Biochemist: The target is an Imm50 family immunity protein from Streptomycetaceae, possibly just one domain of it.

Target sequence: MTALYSELPPLEHLVLRSVHLSPYGAAVKLRVELPRFPDLAPPAWTEAGCDRFEAQIEFMGVGEDLRMRGVPDHTVVDIELAPFVESRERRITVTVSGPGLSLDFTAHAALRAGRLNAYRSSGADPYAARRWFESRLDQRLHPNQVLPPTTAKTFYER

Starting minibinder: QNYPHDTRLLRLDGRPVLRITSASLAILERRLARLIANNPGNRFLVRSRRDPDGKHYVYDVFFSPLDGDDPDDERADSIWFDFR

Structural biologist: The structures and binding effects here are all computed estimates that experiments would need to confirm.

Biochemist: Does E74V reduce the binder's affinity for the target?

Structural biologist: No, predicted affinity stays about the same. The binder's E74 lies in a loop against the target's Y24, whereas valine finds no steady partner. The binder's tail gains contacts with the target's Y127, but with no net benefit, we keep the starting design.

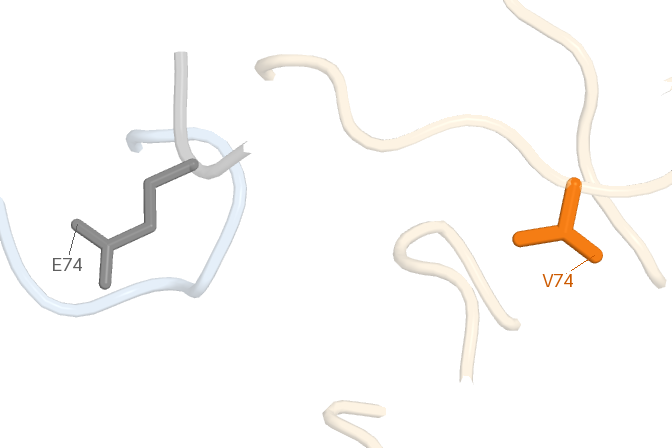
E74V, with the old side chain gray and the new one orange; target residues, blue in close-ups, are too distant to appear here. Only one of the repeated predictions is pictured each time, with dashes for its possible hydrogen bonds; the text follows the consensus of the predictions, so the two can differ.

Biochemist: In which direction do Y3Q, R11M and D77F together push binding?

Structural biologist: Sharply downward, in the prediction. The binder's Y3 rests on the target's R69, G100, L101 and S102, its R11 hydrogen-bonds to the backbone of target P23, and its D77 touches target Y24. The variant has no reliable placement, and I can't single out one replacement as the cause.

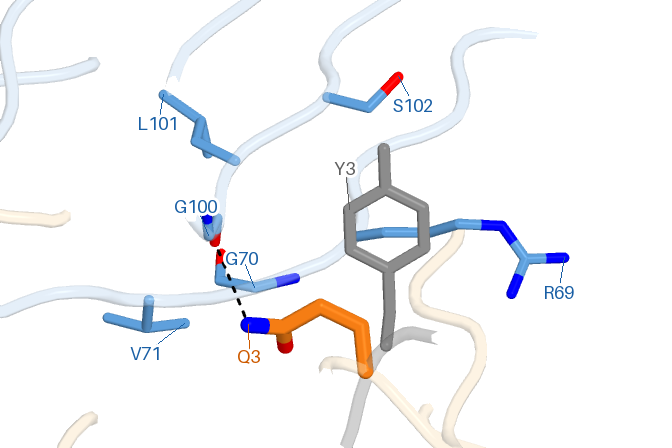
Y3Q with target residues R69, G70, V71, G100, L101 and S102.

Biochemist: Does N38Q weaken the binder's hold on the target?

Structural biologist: No, the modelled hold becomes firmer, making this the best design so far. Both amides, on the binder's first helix, only graze the target's T150. The binder's D82 and R84 gain contacts with target Y127, but they also do so with E74V, to no benefit, so the contacts don't really explain the gain.

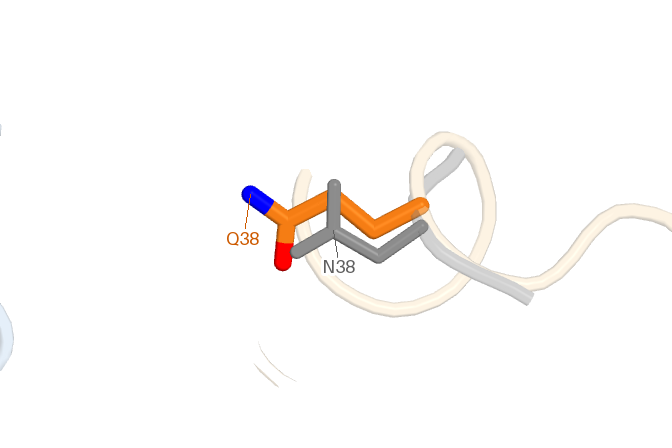
N38Q, with no target residue close enough to be drawn.

Biochemist: Does I79S sacrifice binding strength?

Structural biologist: Yes, a great deal of predicted strength. I79, in the binder's last strand, pairs its backbone with the target's L21 and packs against it. Serine keeps neither contact, and the binder shifts, losing salt bridges to target E64 and D73. A branched hydrophobic side chain probably helps hold this strand in place.

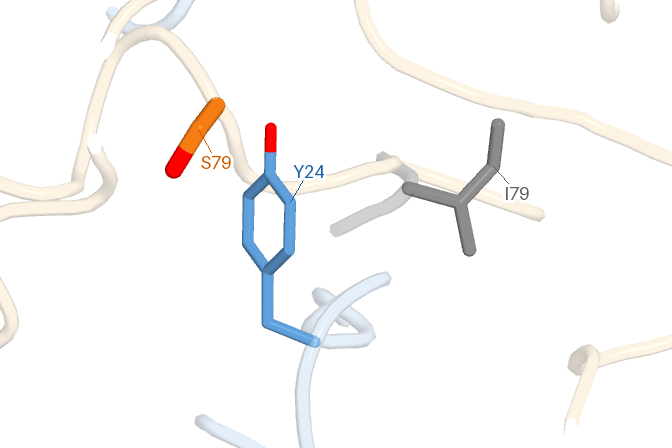
I79S near target Y24, with the old binder laid onto the new pose.

Biochemist: Say we put R84A into the binder. Gain, loss, or no real change?

Structural biologist: A large predicted loss. The binder's terminal arginine packs on the target's Y127 and makes backbone hydrogen bonds with target D73 and Y127. Alanine merely brushes that area. The long side chain seems to anchor the tail so that its backbone can bond.

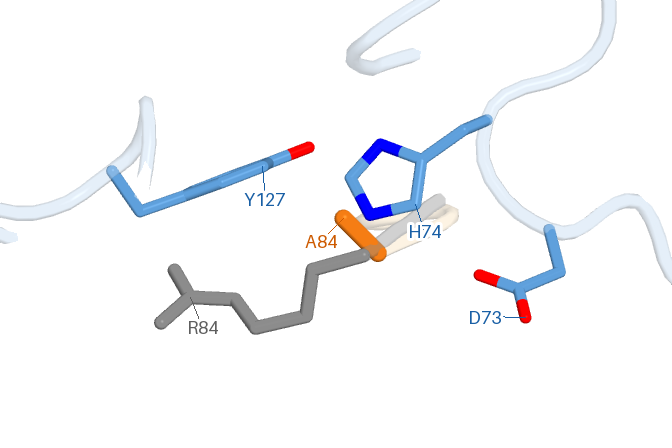
R84A with target residues D73, H74 and Y127.

Biochemist: Do T7K, E74K and S78L together reduce affinity?

Structural biologist: Yes, predicted affinity falls steeply. The binder's T7 pairs its backbone with the target's M68, its E74 touches target Y24, and its S78 hydrogen-bonds to target H20 and E157. Leucine can't make those side-chain bonds, but no dependable complex emerges, so the cause stays open.

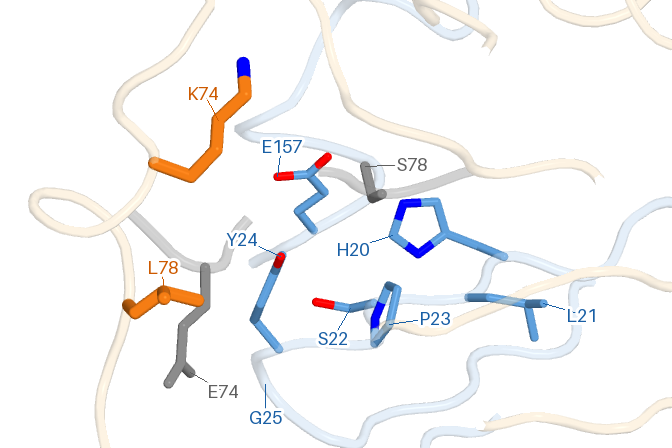
S78L and E74K, laid onto the earlier design's pose, near target H20, Y24 and E157.

Biochemist: Which way do R8A, L9F and A76I push binding?

Structural biologist: Downward, by the prediction. In the binder's first strand, A8 still touches the target's R67, while F9 keeps leucine's contacts with target P23 and L66 and adds L21. In a binder loop, I76 newly packs on target P23 and Y24. Yet the binder's D6, D77 and D82 each lose a packing contact. The added bulk may disturb the fit, though these replacements can't be separated.

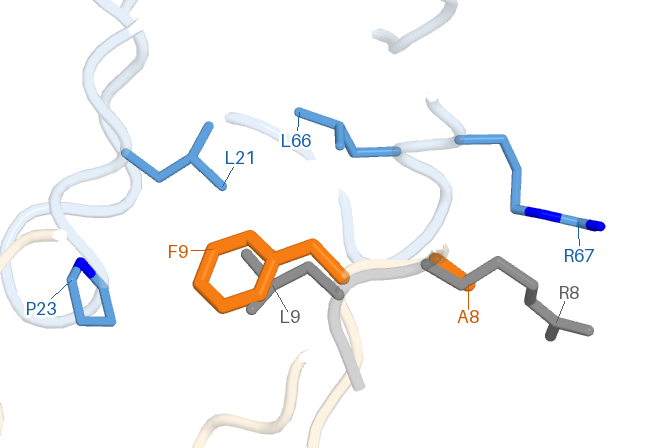
L9F and R8A with target residues L21, P23, L66 and R67.

Biochemist: Do R34L, S78D and R84M loosen the binder's hold?

Structural biologist: Yes, the computed hold is far weaker, with no trustworthy pose. Leucine can't form the salt bridge from the binder's helical R34 to the target's D73. Aspartate at binder position 78 would put a negative charge near target E157, and methionine replaces the tail's arginine against target Y127. Any of these could contribute.

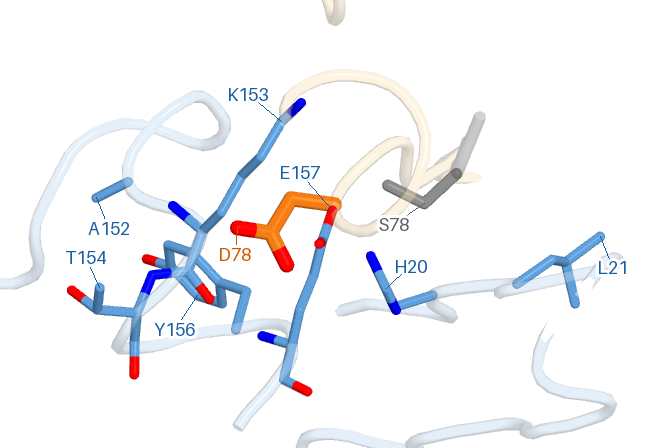
S78D, laid onto the earlier design's pose, near target H20, K153, Y156 and E157.

Biochemist: Does Y3L alone sacrifice strength?

Structural biologist: Yes, predicted strength drops heavily, and the binder has no convincing placement. Its Y3 spreads across the target's R69, G100, L101 and S102. Leucine is hydrophobic too, so I infer that this patch favors tyrosine's broad ring, perhaps also its hydroxyl. That would fit the loss in the trial containing Y3Q.

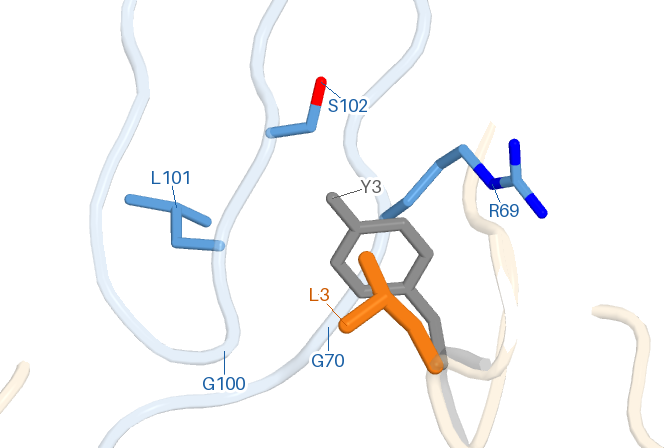
Y3L with target residues R69, G70, G100, L101 and S102.

Biochemist: Say we introduce D6E. Gain, loss, or no real change?

Structural biologist: A predicted gain, and it becomes the best design so far. Both acids, in the binder's first strand, pack on the target's R67 and R69 and form a salt bridge with R67. Glutamate's extra reach may suit those arginines, but the local contacts are unchanged, so that is a guess. The gain comes even though the binder's R11 loses its salt bridge to target E64.

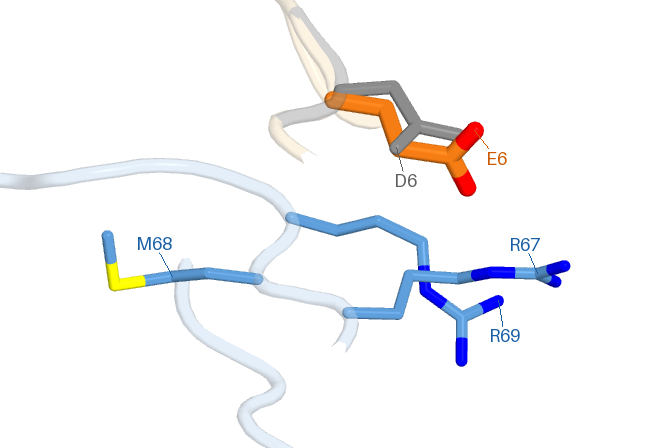
D6E with target residues R67, M68 and R69.

Biochemist: Do P16H, A37R and W80N together reduce affinity?

Structural biologist: No, they raise predicted affinity, and all three carry forward into the best design so far. The binder's H16 packs on the target's P23 as proline does, and binder position 37 has no steady partner either way. In the last strand, W80 lies on target S18, H20 and T150, while asparagine hardly makes contact.

Elsewhere, the binder's R11 trades its hydrogen bond to target P23 for the E64 salt bridge, its R34 gains contacts with target V71, and its S78 loses its bond to target H20. The binder may settle better overall, but no single replacement can take the credit.

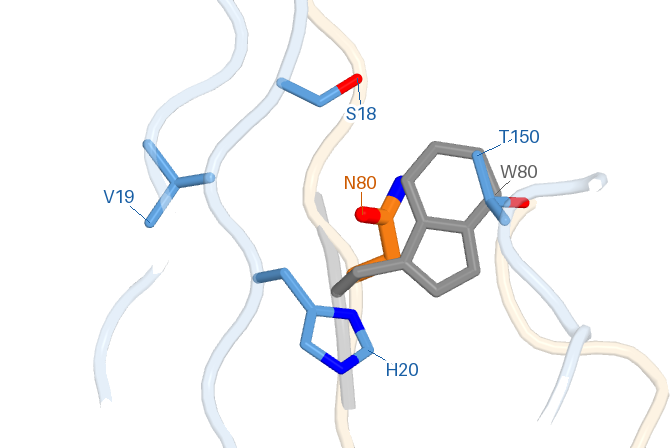
W80N with target residues S18, V19, H20 and T150.

Biochemist: In which direction does L9P push binding?

Structural biologist: Far downward in the model, with no reliable pose. The binder's L9 packs on the target's P23 and L66 and pairs its backbone with L66. Proline lacks a backbone NH and fits strands poorly, so it probably breaks that pairing.

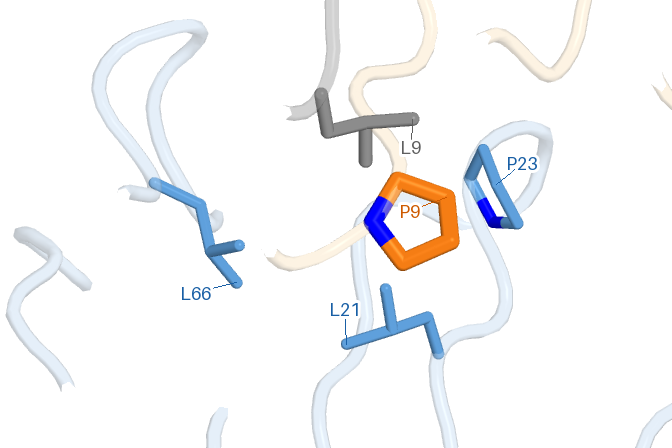
L9P, laid onto the earlier design's pose, near target L21, P23 and L66.

Biochemist: Does H5P weaken the hold?

Structural biologist: Yes, the predicted hold is much weaker, and the binder's placement becomes uncertain. Its H5, in the loop before the first strand, packs on the target's G70 and V71 and makes a backbone hydrogen bond with G70. Proline may cover that surface poorly or redirect the loop.

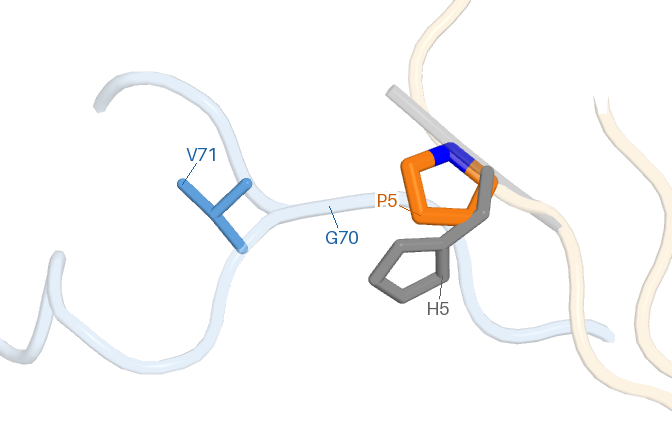
H5P with target residues G70 and V71.

Biochemist: Does H5P combined with A23R and L25E sacrifice strength?

Structural biologist: Yes, again a large predicted loss. Binder positions 23 and 25 make no steady target contact before or after. P5 keeps the backbone bond to the target's G70 but loses V71, and the binder's Y3 comes away from target R69, G100 and L101. That suggests proline displaces the binder's N-terminal loop, although the other replacements may contribute.

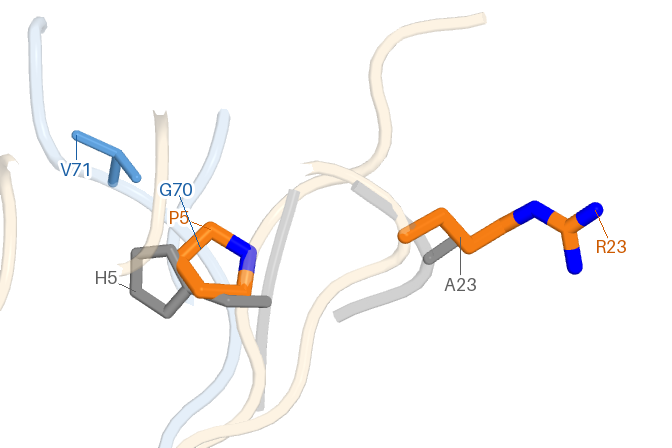
H5P and A23R, with target residues G70 and V71.

Biochemist: Say we combine H5P, L9P and D82F. Gain, loss, or no real change?

Structural biologist: A large computed loss, with no credible pose. The binder's D82 packs on the target's Y127 and T150, but each proline is damaging alone, so this says little about phenylalanine there.

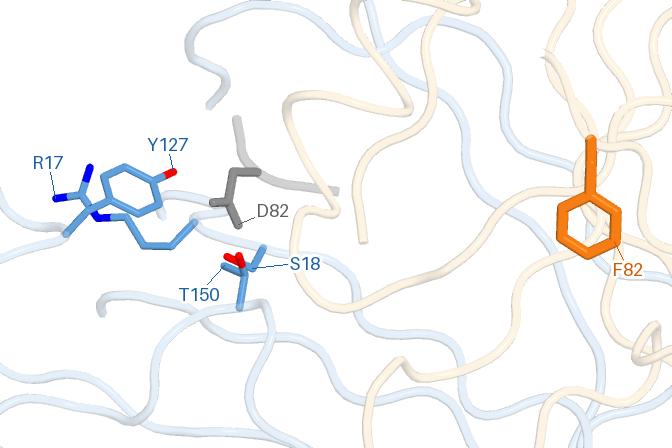
D82F, laid onto the earlier design's pose, near target R17, S18, Y127 and T150.

Biochemist: Does F81P reduce affinity?

Structural biologist: Yes, predicted affinity falls sharply, and no dependable complex forms. F81, in the binder's last strand, pairs its backbone with the target's V19 and sets its ring against target V19, L21 and M68. Proline removes both the ring and the backbone NH, probably costing packing and strand pairing together.

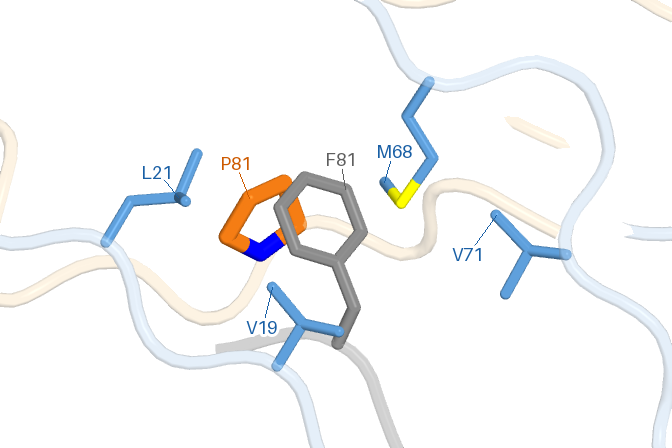
F81P, laid onto the earlier design's pose, near target V19, L21, M68 and V71.

Biochemist: Which way does D77I push binding?

Structural biologist: Nowhere; predicted binding stays about level. The binder's loop residue D77 only skims the target from L21 to Y24. Isoleucine packs on Y24, but that apparently adds little, so aspartate stays.

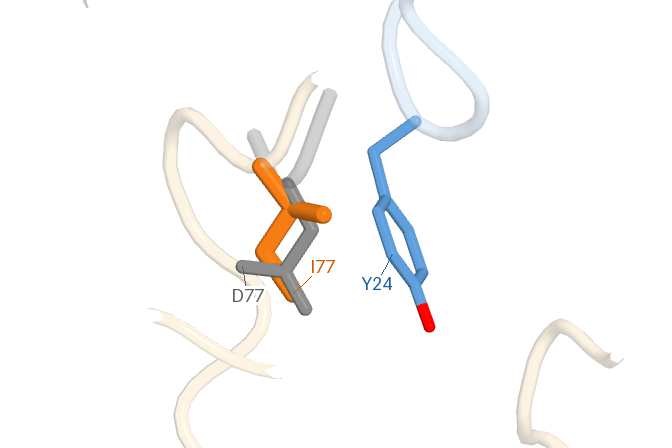
D77I with target residue Y24.

Biochemist: Which design is best overall?

Structural biologist: The one carrying D6E, P16H, A37R, N38Q and W80N. It is predicted to bind far better than the start, with a confidently modelled interface.

Final sequence: QNYPHETRLLRLDGRHVLRITSASLAILERRLARLIRQNPGNRFLVRSRRDPDGKHYVYDVFFSPLDGDDPDDERADSINFDFR

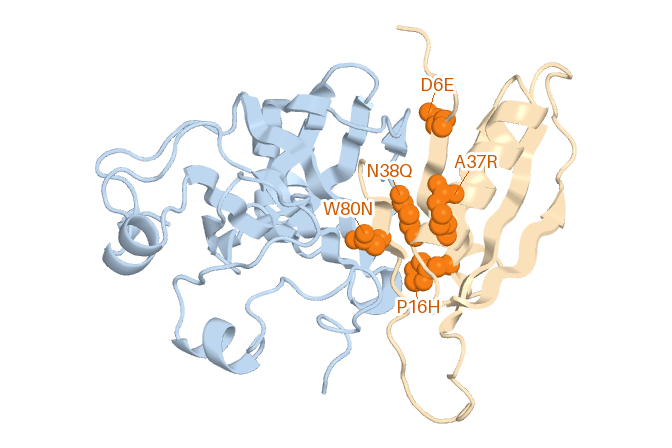
The whole final complex, target pale blue and binder pale orange, with side chains that differ from the start as orange spheres.

Biochemist: What does this target want from a binder?

Structural biologist: The predictions favor backbone pairing along two stretches: binder positions 5, 7 and 9 with the target's G70, M68 and L66, and binder positions 79, 81 and 83 with the target's L21, V19 and R17. They favor hydrophobic side chains at the binder's L9, I79 and F81. The binder's F83 also packs extensively, though no trial changes it.

At the binder's ends, they favor tyrosine at 3, histidine over proline at 5, and arginine at 84, which in the final model packs on target Y127 and forms a salt bridge with D125. Glutamate is preferred to aspartate at binder position 6, facing target R67. The binder's R11 and R34 complement target E64 and D73, though neither is tested alone.

Binder positions 74 and 77 tolerate the hydrophobic replacements tried singly, without benefit, and position 80 need not be aromatic. The predictions argue against proline at 5, 9 or 81, and against shrinking the side chains at 3, 79 or 84.